The target is a DUF3127 domain-containing protein from Flavobacteriales: MKNLEATGTIVRVLETEVRGENQFKTRKVHLKTEEEYPQTIELQFTQGNVTLLDGKKEGDKVKITYNLKGKEYTKDGNPLVFNTLQGWKIEKLA

The starting nanobody, numbered sequentially along its chain: QVQLQESGGGLVQAGGSLRLSCAASGSLDGDPIYGWYRQAPGKQREFVAISHLTYIDYAGSVKGRFTISRDNAKNTVYLQMNSLEPEDTAVYYCNVLDDTGQYWGQGTQVTVSA

The two are predicted to dock like this:
């Protein structure tokens, strides 16, 4: 399977959030894609990967490699699907 | 090995309030989906409330009376139950779905007397 990649300009890097007594770490970044009809997307980095966003800031042009993840949840017989873009590599381009 | 433990159930008179807690031991992956379900004797388990990121929803029968919330630092989800009615009597279960699986608590009994 080919890697999923998104190229764009960082809009914001959010603060690291820590959850539970085991201190599970997550950190999110908002990326504006570079295309004819730009999209602002959210990618999430977890655990040790949160440090990959150290030193990254608004205006940086980057390529983020990610997994497309989804969760299905059924309530009262009605399905809900929640999608997440989980980043695991980030490269500053210029 | 995530384990869930509900607490806060009990006996309360109609019109009263209870606050249920559900604490998760272990590590939850991703942005977990937290839910509350209940089961009255002889009935199927039914949905009560869900919380996932900023998304919150309720079963119609509890909307306006129950509030789901969570404390991410403690891996704990809450259900504040106000204006309780005898029809709310049930075993209440918490449910957590993370990236690795779906986990259920053992349940806590809520009994609402007329």
């Amino acid at each position: 399977m080919k890697n999923l990649e998104a190229t764009g300009t960082i809009v914001r890097v959010l603060e690291t959030e820590v959850r539970g007594e085991n201190q599970f770490k997550t950190r999110k970044v908002h990326l504006k894609t570079e295309e004819e009809y730009p999209q602002t997307i959210e990618l999430q980095f977890t655990q040790g990967n949160v440090t990959l966003l150290d030193g990254k800031k608004e205006g940086d042009k980057v390529k983020i490699t990610y997994n497309l993840k989804g969760k299905e949840y059924t309530k009262d017989g009605n399905p809900l699907v929640f999608n997440t873009l989980q980043g695991w590599k980030i490269e500053k381009l210029a | 090995q995530v384990q869930l433990q509900e607490s806060g159930g009990g006996l309360v008179q109609a019109g009263g309030s209870l606050r249920l807690s559900c604490a998760a031991s272990g590590s939850l992956d991703g942005d977990p989906i937290y839910g509350w379900y209940r089961q009255a004797p002889g009935k199927q388990r039914e949905f009560v409330a869900i919380s996932h990121l900023t998304y919150i929803d309720y079963a119609g029968s509890v909307k306006g009376r129950f509030t789901i919330s969570r404390d991410n630092a403690k891996n704990t989800v809450y259900l504040q139950m106000n204006s309780l009615e005898p029809e709310d009597t049930a075993v209440y279960y918490c449910n957590v779905l993370d990236d690795t699986g779906q986990y259920w608590g053992q349940g806590t009994q809520v009994t609402v007397s007329a």

All structures and outcomes here are computational predictions, and none has been tested in the lab.

What does D31L do in the binder's CDR1? It is predicted to weaken binding relative to the starting design, our parent. D31 forms a salt bridge with the target's K28 and hydrogen bonds to Q44 and, through backbone, K71. The mutant cannot be placed reliably, but a greasy leucine probably suits these polar neighbors poorly.

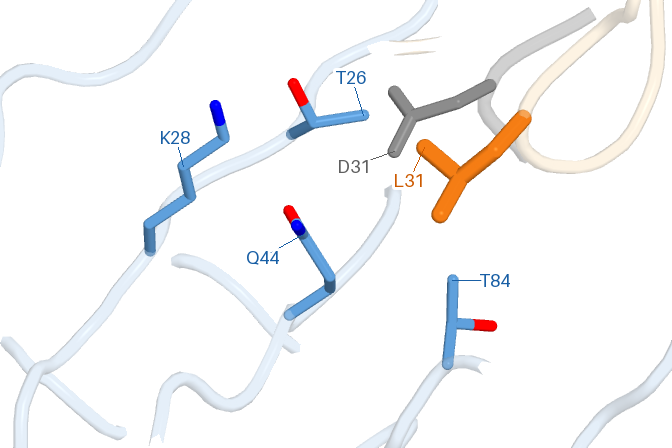
D31L near target residues T26, K28, Q44 and T84, with the old side chain gray, the new one orange and the target's residues blue. Dashes in these pictures mark polar contacts in a single prediction; the text goes by what most predictions agree on, which may be fewer bonds.

How about D99A, in CDR3? This is expected to reduce affinity. D99 pairs its negative charge with the target's K69 and K71, which alanine cannot do. The mutant's pose is uncertain, but losing those salt bridges is the likely cost.

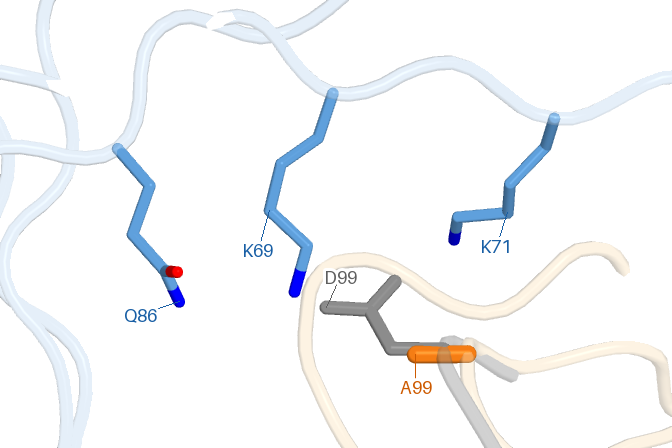
D99A with the target's K69, K71 and Q86.

What happens when D31L is paired with I33V? The pair is predicted to be damaging. The parent's I33 rests against the target's K71, Y73 and F82, and valine is a carbon smaller. No dependable pose emerges, and since D31L is unfavorable alone, we learn little about the valine.

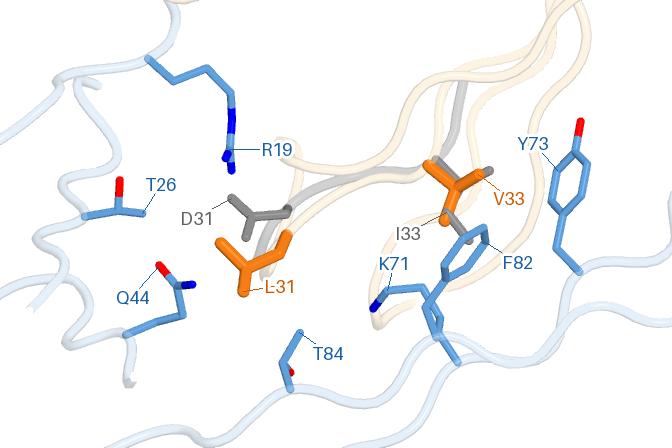
D31L and I33V amid target residues including Q44, K71, Y73 and F82.

How does D31P fare? It is predicted to weaken binding severely. Proline cannot reproduce aspartate's side-chain bonds to the target's K28 and Q44, and it constrains the backbone that meets K71. It may distort CDR1, though the modelled complex is too uncertain to tell.

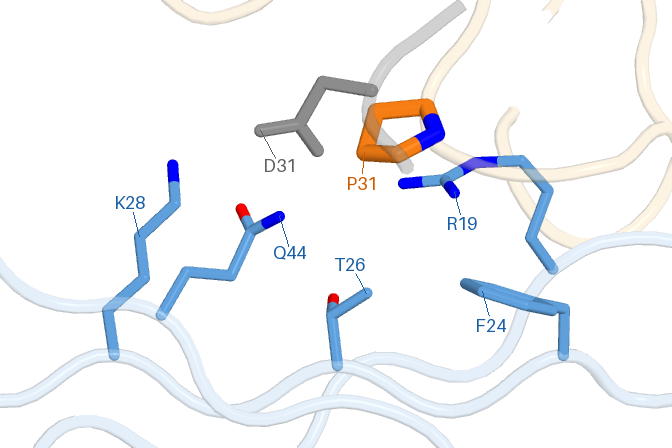
D31P beside the target's R19, F24, T26, K28 and Q44.

What is the effect of Y55H, in CDR2? Affinity is expected to fall. Y55 lies against the target's hydrophobic L80 and F82. The mutant has no trustworthy pose, but histidine's smaller, more polar ring plausibly covers this patch less well.

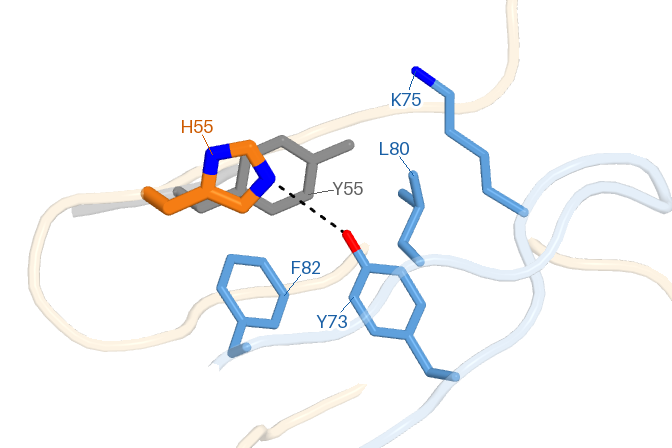
Y55H with the target's Y73, K75, L80 and F82.

What if CDR2 takes I50L, Y55K and D57L together? The combination is predicted to be damaging. It reshapes the side chain touching the target's Y73, replaces the ring over L80 and F82 with a charged chain, and removes the acid that pairs with K75. Any of these could matter, and the new contacts are unresolved.

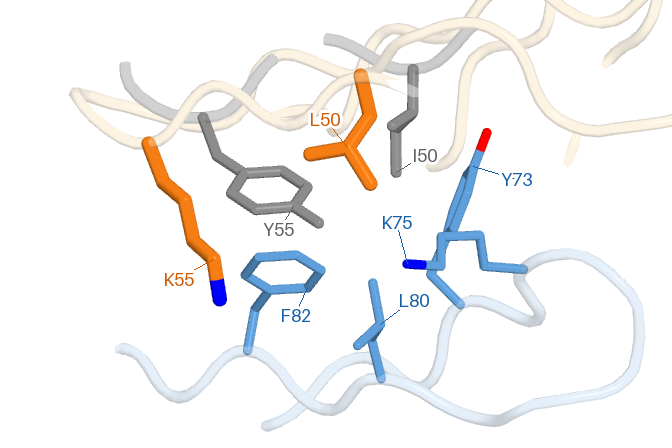
I50L and Y55K near the target's Y73, K75, L80 and F82.

How do I33L and G35F work out in CDR1? They are predicted to weaken binding. In the parent, I33 sits against the target's K71, Y73 and F82, while G35 only grazes Y73. Phenylalanine could crowd that spot or leucine could fit differently, but the pose is too doubtful to say.

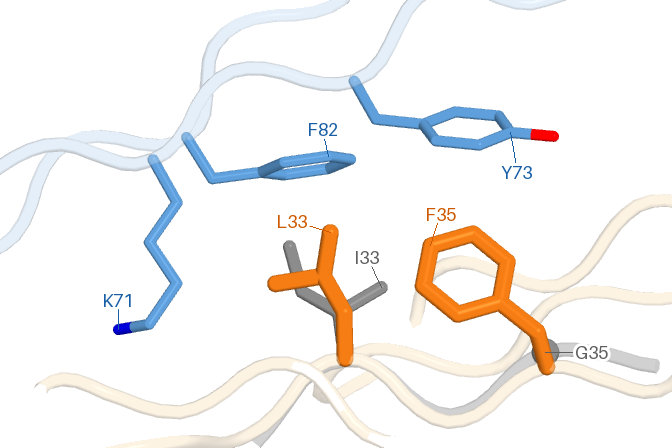
I33L and G35F facing the target's K71, Y73 and F82.

What comes of L28Y with I33K? A large drop in affinity is expected. L28 makes a backbone hydrogen bond to the target's R19, which tyrosine could in principle keep. Lysine at 33 would bring positive charge beside the target's K71 and the rings of Y73 and F82. That looks the likelier problem, though neither mutation is isolated and no reliable pose supports the guess.

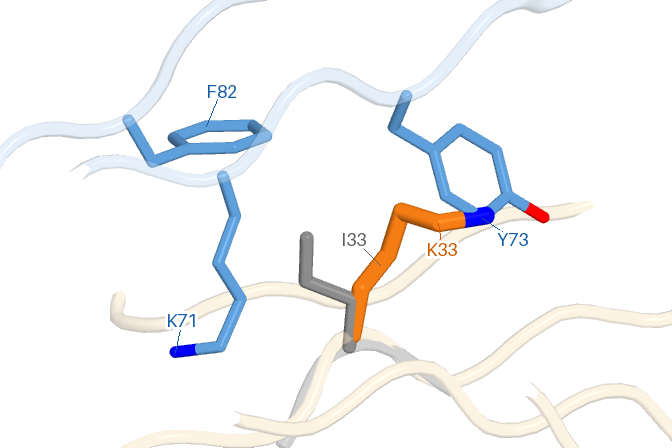
I33K, laid onto the parent's pose, with the target's K71, Y73 and F82.

And D31V with G35L? This mutant is predicted to be highly damaging. Valine gives up aspartate's polar bonds to the target's K28 and Q44, while leucine adds bulk near Y73. The arrangement is uncertain and the blame cannot be divided, but the result fits the other nonpolar replacements at 31.

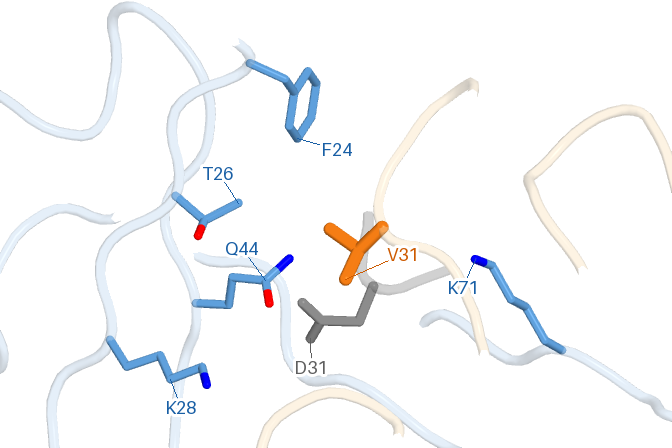
D31V near the target's F24, T26, K28, Q44 and K71.

What do P32D in CDR1 and D98Q in CDR3 change? They are predicted to weaken binding sharply. P32 leans on the target's R19, and D98 just brushes K71. An acid near arginine sounds attractive, but proline may be holding the loop in shape, and D98Q removes a negative charge near lysine. Without a credible pose, both explanations remain open.

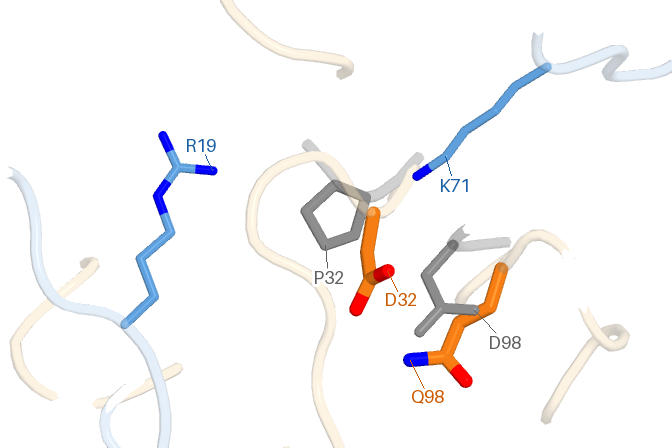
P32D and D98Q with the target's R19 and K71.

Where do D57E in CDR2 and Q102E in CDR3 leave things? They are predicted to be tolerated, with essentially no change, so the parent stays. E57 keeps the salt bridge to the target's K75 and also lies along that lysine, while E102 gains only a glancing touch with Y73. The binder's N95 now meets Y73, and its F47 trades packing for a backbone hydrogen bond with D76. Either acid seems able to serve K75.

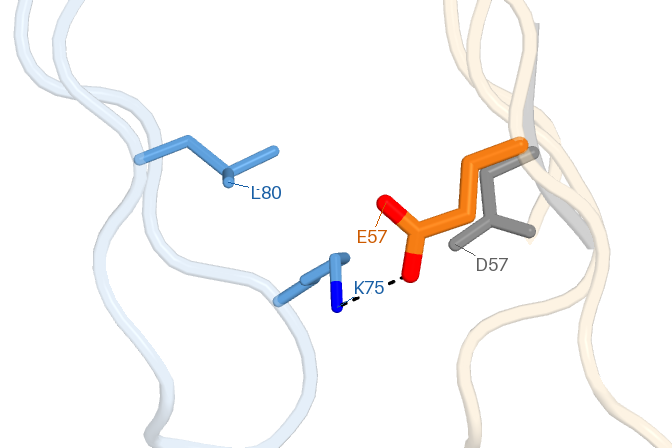
D57E beside the target's K75 and L80.

What about D31L alongside H52Y in CDR2? Binding is predicted to weaken. H52 touches the target's F82, and tyrosine would offer a larger ring there. But the mutant's placement is unreliable, and D31L again removes the side-chain bonds to K28 and Q44, so the tyrosine cannot be judged separately.

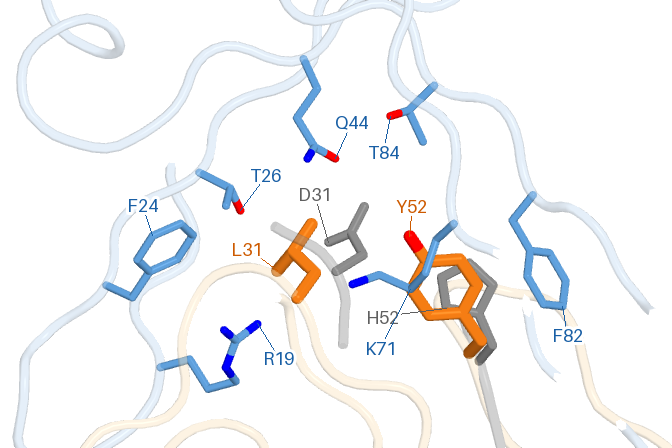
D31L and H52Y among target residues including Q44, K71 and F82.

How does D31S combine with L53E in CDR2? The pair is expected to enhance affinity, and it becomes the parent. S31 keeps the hydrogen bond to the target's Q44 and the backbone bond to K71, but loses the salt bridge with K28. E53 takes over that bridge from a position where leucine hardly reached the lysine. The two appear to share aspartate's former job, although neither is tried alone.

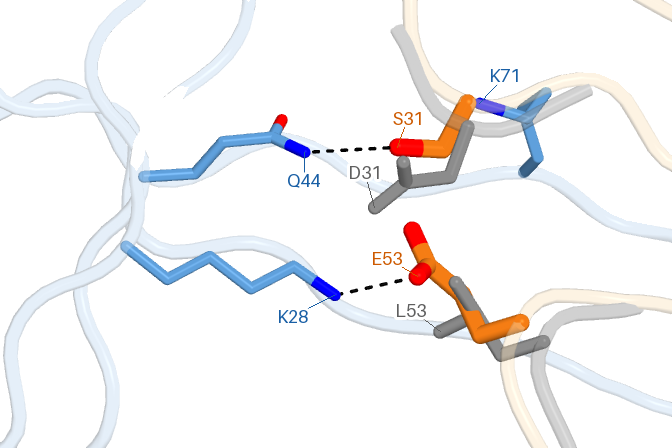
D31S and L53E with the target's K28, Q44 and K71.

What does Q102L do to this parent? It is predicted to be advantageous and is carried forward. Q102 only skims the target's Y73, and leucine makes no lasting target contact. The binder's N95 does settle against Y73, but that also happens in the neutral mutant containing Q102E, so the contacts do not really explain the gain.

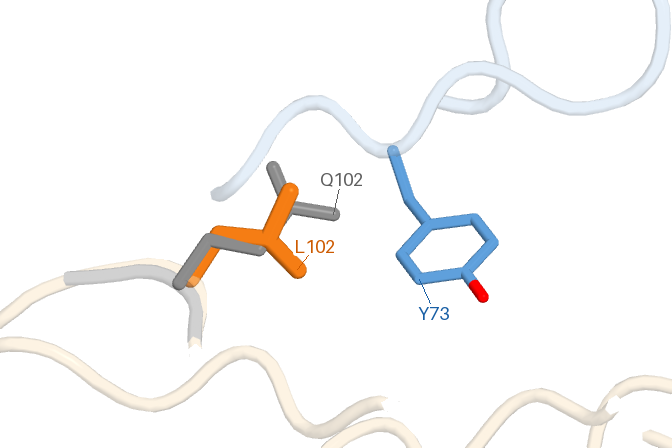
Q102L and the target's Y73.

What follows from G30Y, I50L and N95M, one in each CDR? They are predicted to weaken binding greatly. Y30 keeps its backbone bond to the target's R19 and adds contact with F24, Q44, T46 and T84. Yet the binder's S27 loses touch with N22, L28 loses its bond to R19, and S31 its bond to Q44, suggesting that the new ring displaces CDR1. Meanwhile, L50 touches Y73 but lacks the contact with F82 that I50 has in this parent, and M95 rests on Y73 without asparagine's hydrogen bond. Any of these losses may contribute.

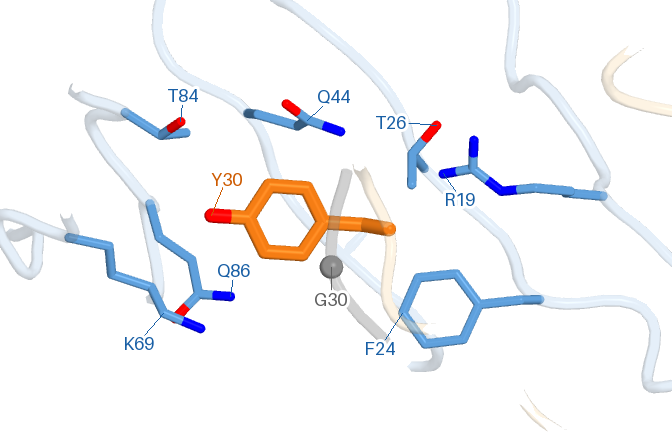
G30Y surrounded by target residues including R19, F24, Q44 and T84.

How does CDR1 respond to G26A and L28P? Reduced affinity is expected. P28 retains the backbone bond to the target's R19, but position 26 loses its backbone bond to E21. The binder's S27 leaves N22 and bonds to the backbone of R19, and its N72 gains contact with that arginine. Both mutations restrict the backbone, perhaps pulling CDR1 away from the target's loop.

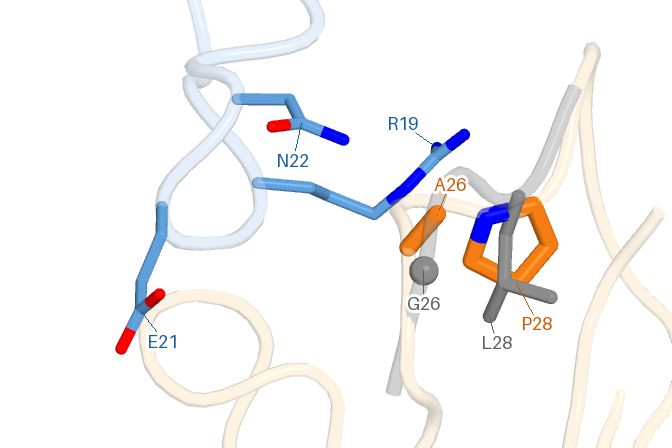
G26A and L28P near the target's R19, E21 and N22.

What happens with S27F, I33V and H52Y? The trio is predicted to strengthen binding and becomes the parent. F27 keeps serine's contact with the target's N22 and also reaches F24. V33 still meets K71, Y73 and F82, Y52 stays against F82, and the binder's N75 gains a hydrogen bond to R19. Added aromatic packing is a plausible reason, but no single mutation can take the credit. I33V and H52Y each appeared earlier with D31L, which may have masked their effects.

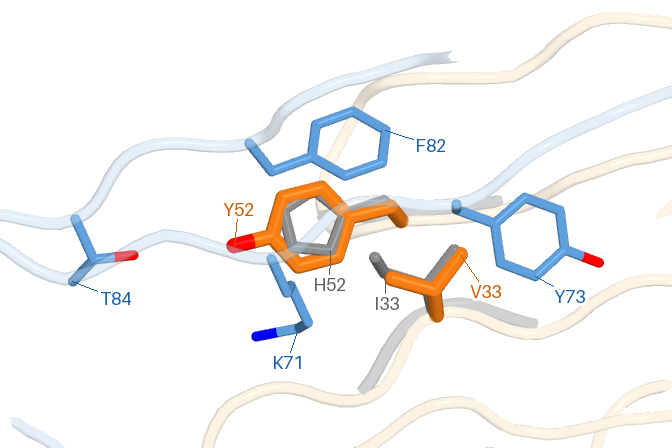
I33V and H52Y against the target's K71, Y73, F82 and T84.

What is the result of V33T with Y55R? It is predicted to be very damaging. Threonine resembles valine in shape but brings a hydroxyl to the target's K71, Y73 and F82, while arginine replaces the ring covering L80 and F82. The mutant's position cannot be pinned down, but both changes add polarity to a patch that seems to prefer hydrophobic partners.

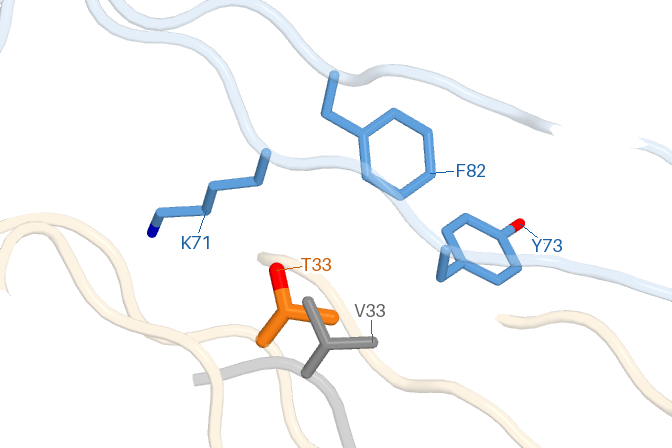
V33T with the target's K71, Y73 and F82.

How do V33I, Y52L and the CDR3 mutation L97R play out? They are expected to reduce affinity, so the parent stands. I33 keeps the same partners as valine, and L52 still touches the target's F82. R97 maintains contact with K71 and Y73 and adds a hydrogen bond to the backbone of E72, while the binder's F27 loses N22. These modest shifts do not clearly explain the result, though positive charge beside K71 and the loss of a ring against F82 are both suspects.

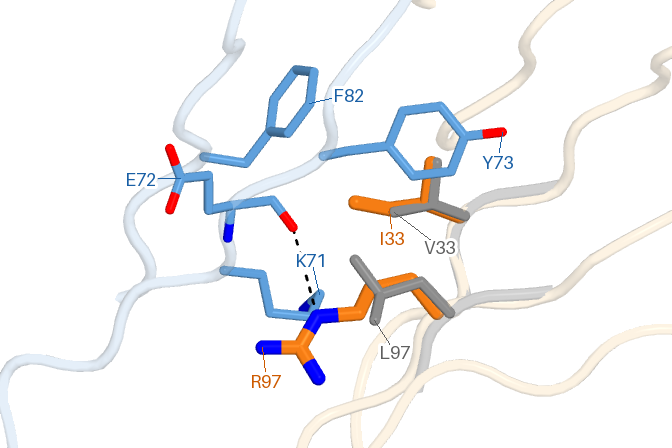
V33I and L97R near the target's K71, E72, Y73 and F82.

The best design overall carries S27F, D31S, I33V, H52Y, L53E and Q102L. It is predicted to bind much more strongly than the starting nanobody, with moderate confidence in its modelled interface.

Its sequence is: QVQLQESGGGLVQAGGSLRLSCAASGFLDGSPVYGWYRQAPGKQREFVAISYETYIDYAGSVKGRFTISRDNAKNTVYLQMNSLEPEDTAVYYCNVLDDTGLYWGQGTQVTVSA

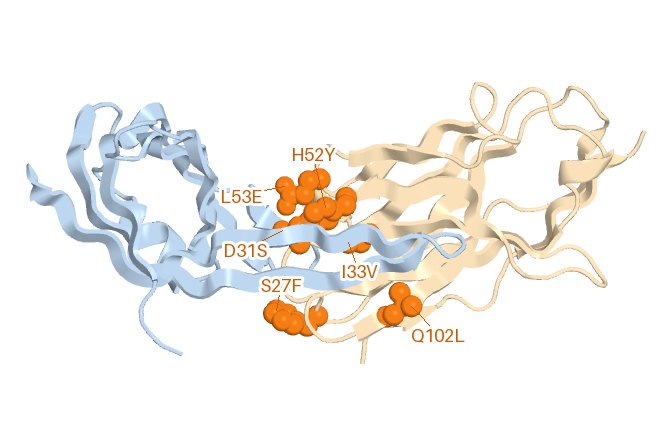
The whole final complex, with the target pale blue, the binder pale orange and side chains that differ from the start as orange spheres.

For this target, the predictions favor hydrophobic cover over its Y73, L80 and F82. The binder supplies a compact nonpolar side chain at 33, I50, L97, and tyrosines at 52 and 55, with framework Y37 and CDR3 N95 hydrogen bonding to Y73. Around that patch, the predictions favor acids facing the target's lysines: binder E53 for K28, aspartate or glutamate at 57 for K75, and D99 for K69 and K71.

In CDR1, they favor a small polar residue at 31 that can bond to the target's Q44, and the best design places an aromatic ring at 27 against N22 and F24. It also retains G26, L28, G30 and P32 along the target's R19 and N22, while framework residues 72, 73 and 75 hold G20. Leucine at 102 is favored for reasons that remain unclear.

The clearest things to avoid are leucine or proline at 31, alanine at 99 and histidine at 55. Mutants carrying several changes also argue, less directly, against bulk at 30 or 35, stiffening CDR1 at 26 and 28, losing P32, polarity at 33, and positive charge at 55 or 97.